The target is a gamma-glutamylcyclotransferase family protein from an Opitutae bacterium.

Target sequence: MTEDKYPAKVFVYGTLKRGGSNHDVMVRAGGKFLCEAKSVELRKLIVTHLPFLCDGHAPNGYQVEGEIFEIPDEHGLDKIDTLEGNGSFYQRRLDYFIELDAPNEHTAWVYYIIREMDGEPRKSF

Starting minibinder: MTEEEEKVMDFVAMLKQAVLAMLSFLEIELSPEMKEAILKRVNEREERKNRFLKEHKESLELIKKRLKERGVTLEEVEELMKRVKEKVQ

Modelled complex:
Amino acid sequence: MTEDKYPAKVFVYGTLKRGGSNHDVMVRAGGKFLCEAKSVELRKLIVTHLPFLCDGHAPNGYQVEGEIFEIPDEHGLDKIDTLEGNGSFYQRRLDYFIELDAPNEHTAWVYYIIREMDGEPRKSF
Amino acid sequence: MTEEEEKVMDFVAMLKQAVLAMLSFLEIELSPEMKEAILKRVNEREERKNRFLKEHKESLELIKKRLKERGVTLEEVEELMKRVKEKVQ
Repeated sequence: MTEDKYPAKVFVYGTLKRGGSNHDVMVRAGGKFLCEAKSVELRKLIVTHLPFLCDGHAPNGYQVEGEIFEIPDEHGLDKIDTLEGNGSFYQRRLDYFIELDAPNEHTAWVYYIIREMDGEPRKSF
Repeated sequence: MTEEEEKVMDFVAMLKQAVLAMLSFLEIELSPEMKEAILKRVNEREERKNRFLKEHKESLELIKKRLKERGVTLEEVEELMKRVKEKVQ
């Protein structure tokens, strides 16, 4: 259970997505695209200069859309953690996602902003 | 691409994202042109730093050795710099 840490699934909803400004970081991390997905829970995604995903149930939010990548090892995950500032701006947590085009569910890491954000919730970045 | 070059690219990407996050937290609106100009300056600063490090490689290795002799690792310095940067922002 906890012994099978890799490959690790990471759900991304911002600059790390294919075509995003930091997708090269995902590639250098060894990330392999798995699927398009959305959060199982309703979440608040606030978009300003960056997309900020708030944790906690958001009744007026959305099943936030993004992409799941598989990261092969700890070095790769450390690169993503460094980009996202894990433990300072964002915090990495496990959550549940469902594929957009199939009934398949995944448990994947996702980066949540650690502060309250105000604004109009969005479905995607 | 070398491992060192990748670390620099990853560090620059992290700095750009931190700048954008700070602008968001401060609720500062910028035109696309101004945002691009700021991010370009981040690139130029890091390129200048890399050229300096390349040109002074021998001196920097001596500094690293002296820090190690005093019981300070490079990893500890890097972690401290991250924490200081986070608190300033």

All structures and binding changes here come from computer predictions for each variant, not from measurements.

## Design 1

Problem: What do D10->Y and A21->S in the binder's first helix do, together with E86->Q in its fourth?

Solution: Predicted binding is much weaker, and the binder cannot be placed reliably. D10 forms salt bridges with target R28 and K79, which neutral tyrosine cannot replace. That is a plausible cause, since A21 only grazes the target and E86 makes no stable contact. The starting design remains the template.

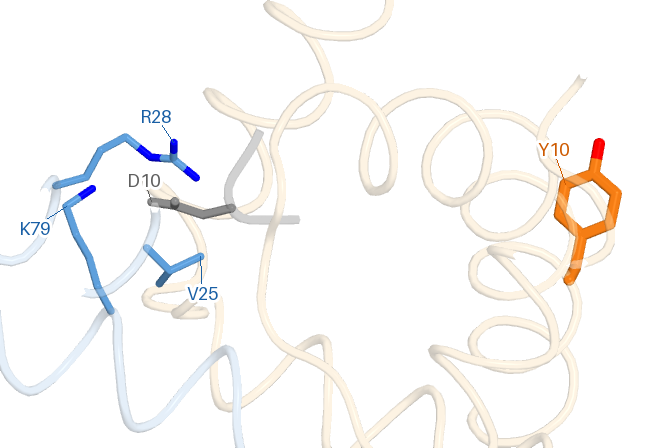
D10->Y laid onto the earlier pose near V25, R28 and K79, with the old side chain gray, the new one orange and target residues blue. Dashes in these pictures mark polar contacts in a single prediction; the text goes by what most predictions agree on, which may be fewer bonds.

## Design 2

Problem: How does the binder respond to L20->M in helix 1 and K82->E in helix 4?

Solution: Predicted affinity is lower, with an uncertain pose. Binder L20 rests against target H49 and L50, while K82 has no steady partner. Flexible methionine may fit less snugly than branched leucine, though the charge reversal could also matter.

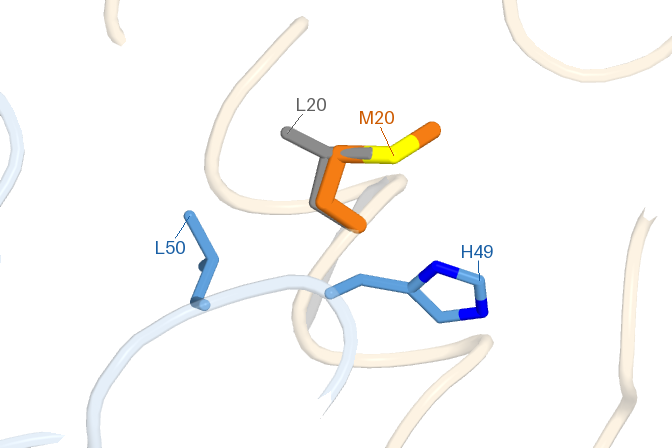
L20->M beside target H49 and L50.

## Design 3

Problem: What follows from A13->I and L20->S, both in helix 1?

Solution: This is a far poorer predicted binder, with no dependable pose. Small, polar serine probably cannot cover target H49 and L50 as leucine does. Isoleucine also adds bulk where alanine just brushes target N22, V25 and L83.

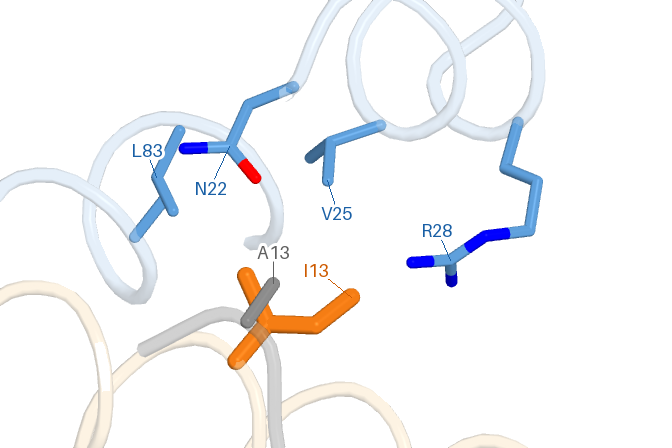
A13->I among target N22, V25, R28 and L83.

## Design 4

Problem: What if helix 1 takes L20->F and F25->I?

Solution: The result is a large predicted loss, and the pose is unresolved. Binder F25 lies against target F52, F89, I113, R115 and M117, a broad surface that isoleucine may not span. A rigid ring at position 20 may also suit target H49 and L50 poorly.

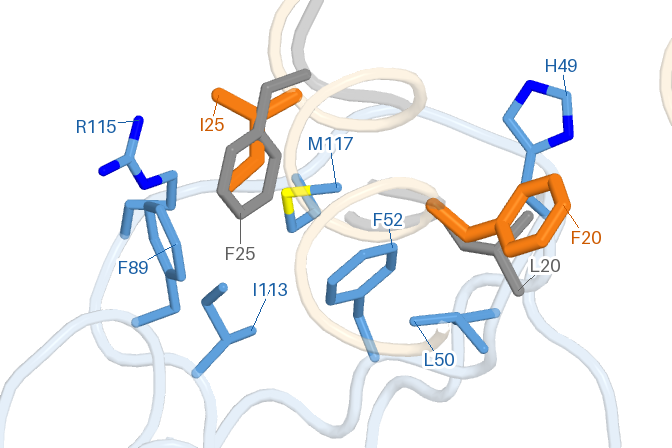
F25->I and L20->F with target H49, L50, F52, F89, I113, R115 and M117.

## Design 5

Problem: How do M9->L in helix 1 and A37->Q in helix 2 affect binding?

Solution: Predicted binding is much stronger, and this becomes the template. Leucine leans on target R28 as methionine did, and position 37 has no steady contact before or after, so local contacts do not explain the gain.

Elsewhere, binder A21 settles against target F52 and binder R41 against F89. Target H49 gains a hydrogen bond from binder E27 while losing its contacts with L23, I28 and K35.

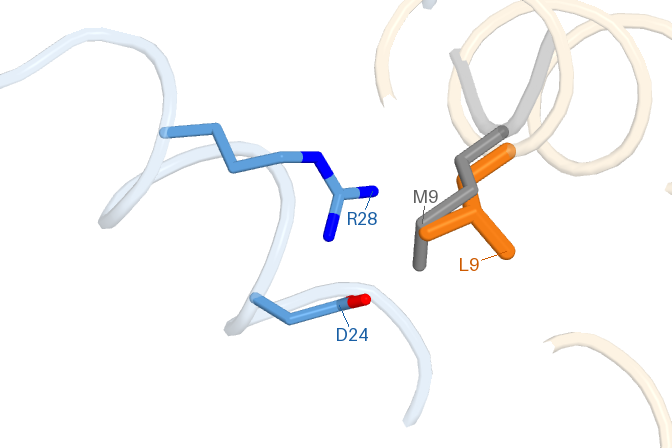
M9->L beside target D24 and R28.

## Design 6

Problem: What comes of I28->M, in the loop after helix 1, with E44->D in helix 2?

Solution: Predicted affinity is higher, and both substitutions carry forward. Isoleucine hardly reaches target M117, whereas the longer methionine packs against it. Binder position 44 still has no stable partner, making the added nonpolar contact the likelier explanation.

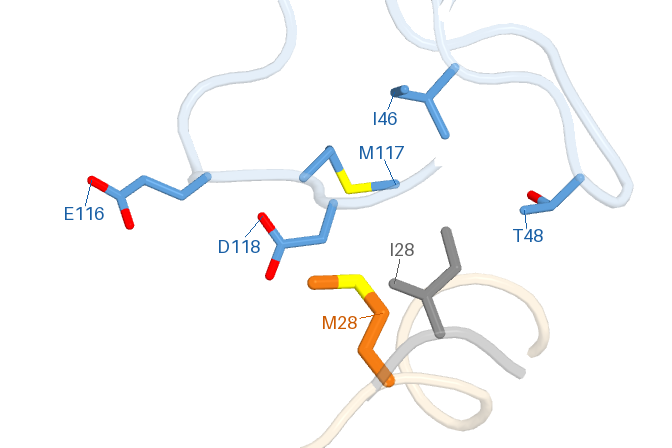
I28->M near target I46, T48, E116, M117 and D118.

## Design 7

Problem: Where do F25->R in helix 1 and R70->K in helix 3 lead?

Solution: Predicted affinity falls sharply, and no convincing pose emerges. Arginine replaces the ring that covers target F52 and F89, and could bring positive charge close to target R115. Lysine might also alter the salt bridge that binder R70 makes with target D24.

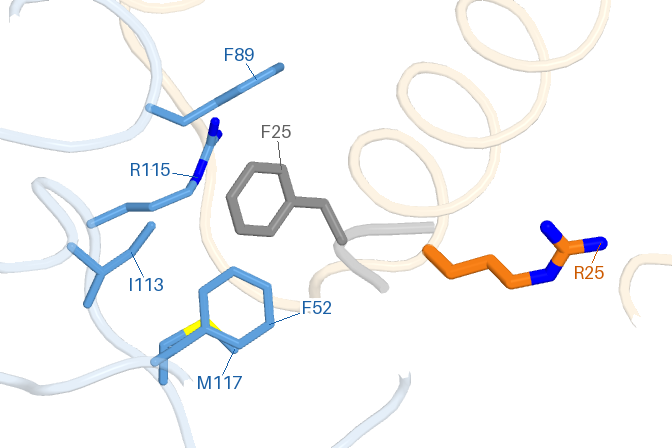
F25->R laid onto the earlier pose near target F52, F89, I113, R115 and M117.

## Design 8

Problem: What is the effect of D10->T and E27->S in helix 1?

Solution: Predicted binding is far weaker, with the binder's placement in doubt. Threonine lacks the charge for salt bridges with target R28 and K79, and serine may be too short to keep E27's hydrogen bond to target H49. Either could contribute.

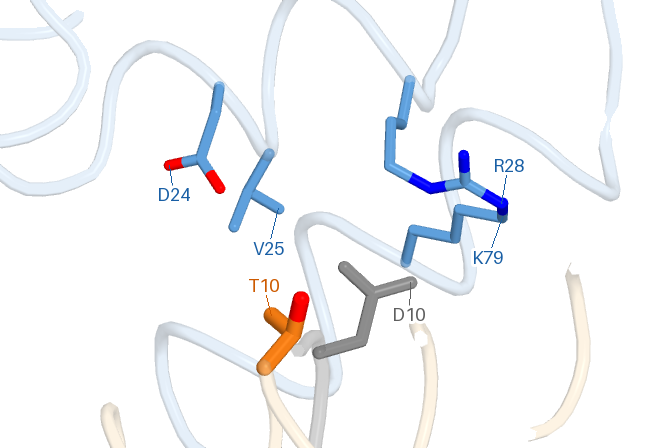
D10->T near target D24, V25, R28 and K79.

## Design 9

Problem: How does helix 1 fare with A13->M and L20->D?

Solution: A large predicted loss follows, without a reliable pose. Aspartate puts a charge where leucine covered target H49 and L50, and methionine may crowd target N22, V25 and L83. Each replacement of binder L20 so far accompanies a loss, though always alongside another substitution.

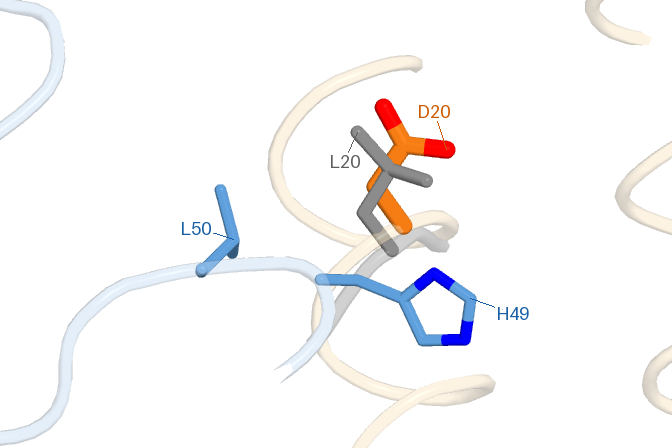
L20->D laid onto the earlier pose beside target H49 and L50.

## Design 10

Problem: What happens with M22->R in helix 1 and M28->F in the following loop?

Solution: Predicted affinity is much lower. Binder R22 keeps contact with target F89 and adds a hydrogen bond to S88, while binder F28 spreads across target I46, T48, M117 and D118. However, binder L20 loses target H49, and A21 loses F52 and F89. The new contacts may come at the cost of seating helix 1 well.

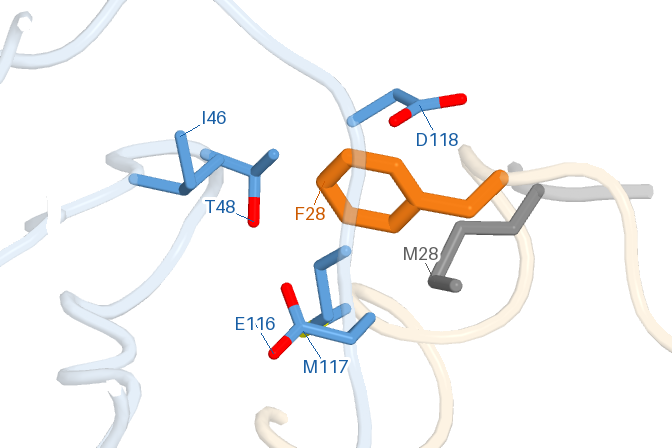
M28->F among target I46, T48, E116, M117 and D118.

## Design 11

Problem: What do L9->Y and Q17->N in helix 1 change?

Solution: They give a much poorer predicted binder. Q17 hydrogen-bonds to target T15, N22 and E84 and packs against L50 and L83. Asparagine, one carbon shorter, engages only L83, including a bond to its backbone. Binder Y9 keeps target R28 and adds D24, so the lost polar network is the likelier cause.

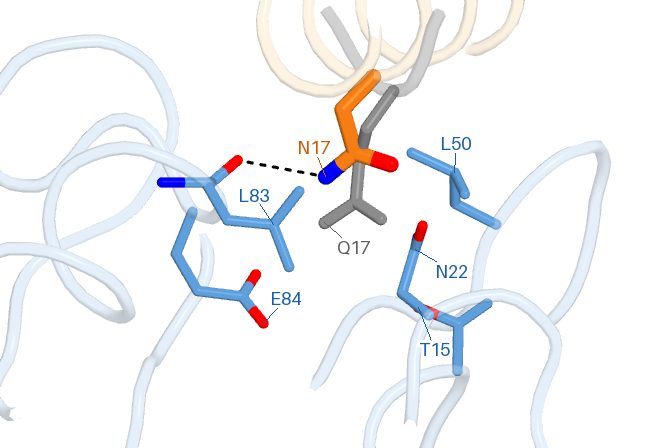
Q17->N with target T15, N22, L50, L83 and E84.

## Design 12

Problem: How do L9->N and A21->M in helix 1 combine with K82->R in helix 4?

Solution: They bring a predicted gain and form the new template. Binder A21 touched target F52 and F89; methionine reaches L50, F52 and Y90, probably filling this hydrophobic patch better. Binder N9 only skims target R28, and R82 makes no lasting contact.

The pose also shifts, complicating the credit. Binder R41 gains a hydrogen bond to the backbone of target E84 and R70 gains one to N22, while F25 leaves target I113 and R115.

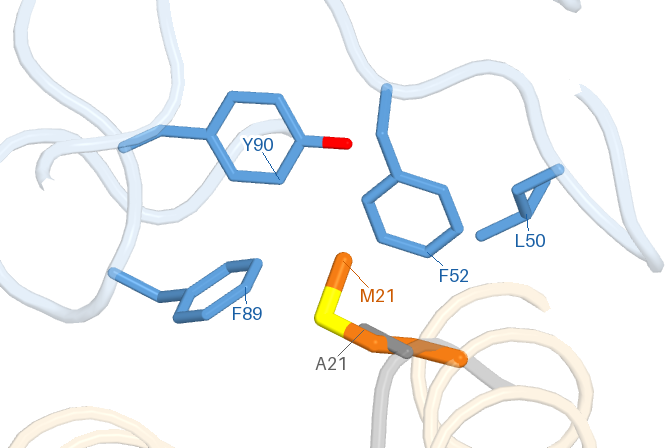
A21->M with target L50, F52, F89 and Y90.

## Design 13

Problem: What results from F25->L in helix 1 and R45->Q in helix 2?

Solution: Predicted binding weakens greatly. Leucine loses the ring's packing against target F52 and F89. Glutamine touches F89 but gives up arginine's hydrogen bond to the backbone of target T82, and binder R41 loses its bond to E84. Both replacements may be too short for their roles.

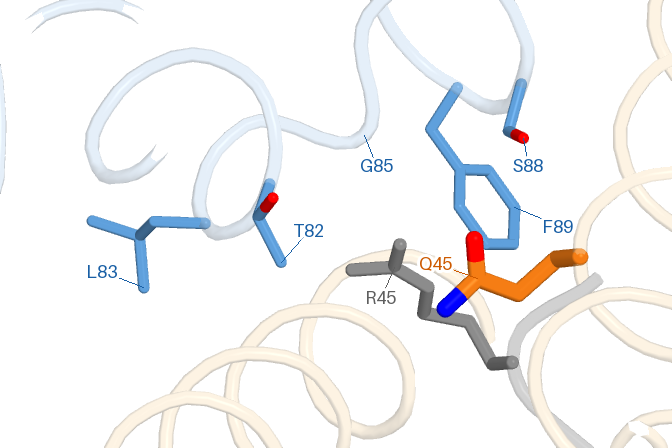
R45->Q near target T82, L83, G85, S88 and F89.

## Design 14

Problem: What about N9->L in helix 1 with R41->Y in helix 2?

Solution: This is a better predicted binder and becomes the template. Leucine restores packing against target R28. Tyrosine gives up arginine's hydrogen bonds to the backbone of target E84, G85 and S88, but still lies against S88 and F89. Binder M21 gains target F89, and M34 and Q37 gain R115, suggesting that broader packing outweighs the lost bonds.

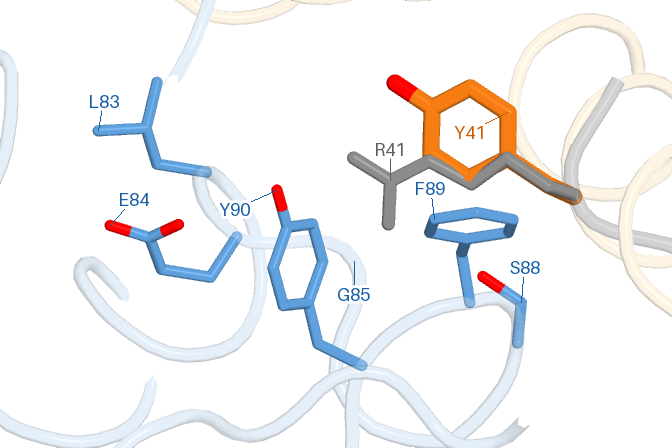
R41->Y beside target L83, E84, G85, S88, F89 and Y90.

## Design 15

Problem: How does the template take E27->D in helix 1, with Y41->R and R45->K in helix 2?

Solution: Predicted affinity drops steeply. The shorter aspartate loses the hydrogen bond to target H49, and lysine loses the one to the backbone of target T82. Binder R41 touches target F89 without recovering its former bonds. Charges at positions 27 and 45 are unchanged, so reach and geometry seem to matter.

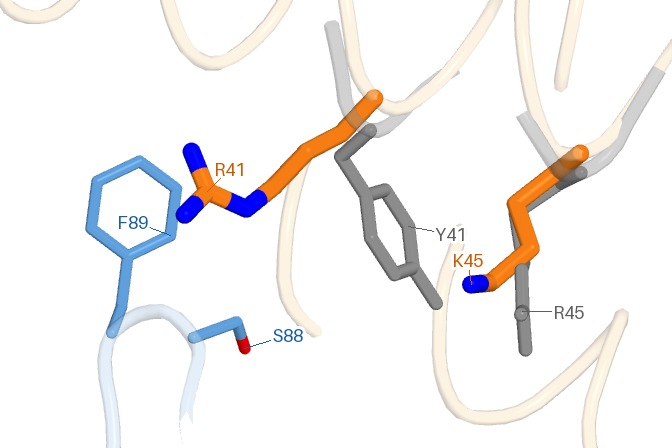
Y41->R and R45->K near target S88 and F89, with the old binder laid onto the new pose.

## Design 16

Problem: What do E6->Y in helix 1 and Y41->P in helix 2 bring?

Solution: The predicted loss is large, and the pose is undetermined. Proline removes the ring lying against target S88 and F89 and may kink the helix. Tyrosine at position 6 also removes a negative charge beside target R28.

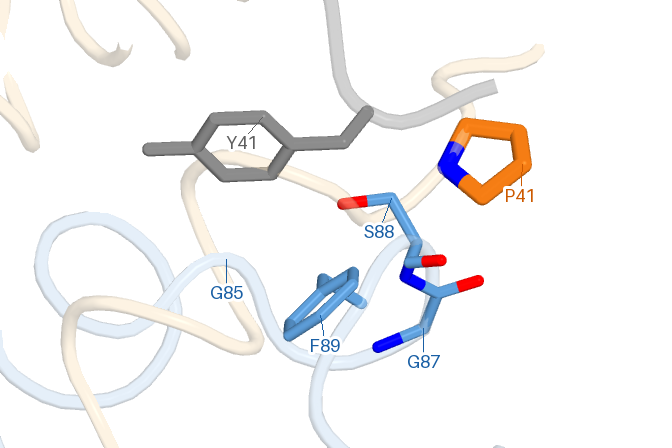
Y41->P laid onto the earlier pose near target G85, G87, S88 and F89.

## Design 17

Problem: What is the outcome of M21->L in helix 1 and M28->I in the loop?

Solution: Predicted binding is far weaker. Leucine keeps target F52, F89 and Y90 but loses L50. Isoleucine still touches target M117, although binder M34 loses that contact and L20 loses target H49. Unbranched methionine may fit these sites more easily.

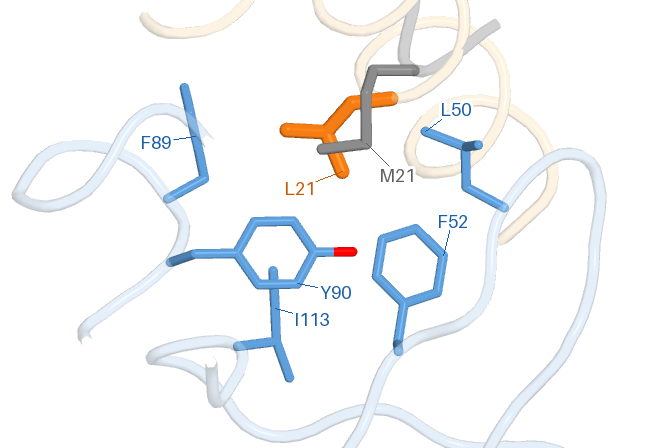
M21->L among target L50, F52, F89, Y90 and I113.

## What the target wants

Design 14 is the best overall, with a confidently modelled interface and much stronger predicted binding than the start. It carries M9->L, A21->M, I28->M, A37->Q, R41->Y, E44->D and K82->R.

Final sequence: MTEEEEKVLDFVAMLKQAVLMMLSFLEMELSPEMKEQILKYVNDREERKNRFLKEHKESLELIKKRLKERGVTLEEVEELMRRVKEKVQ

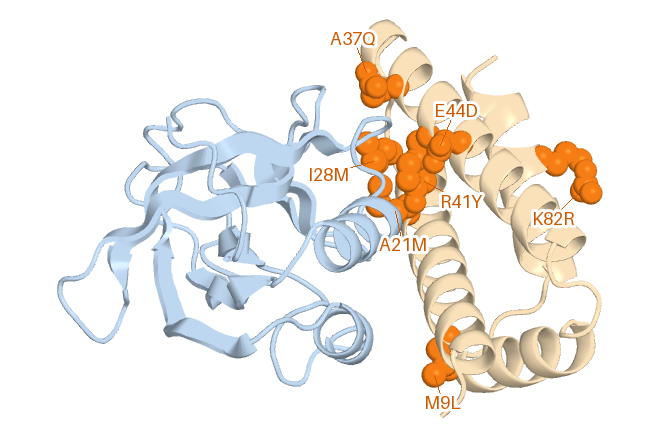
The final complex, with the target pale blue, the binder pale orange and side chains that differ from the start as orange spheres.

Substitutions always came in groups, so individual preferences are inferred. Along helix 1, the predictions favor an acidic D10 facing target R28 and K79, and a Q17 long enough to hydrogen-bond with target T15 and N22. Further along, they favor leucine at 20 against target H49 and L50, and glutamate at 27 reaching H49. Position 9 is more tolerant, with both leucine and asparagine appearing in predicted gains.

The target's hydrophobic patch of L50, F52, F89 and Y90 appears to suit methionine at binder position 21, with an aromatic F25 against F89. Methionine at 28 covers target M117. On helix 2, the predictions favor tyrosine at 41 against target S88 and F89, supported by binder M34 and Q37, and arginine at 45 reaching the backbone of target T82.

They disfavor neutralizing binder D10, shortening Q17, E27 or R45, replacing L20 or F25, adding bulk at 13, and placing a ring at 28 or a proline at 41.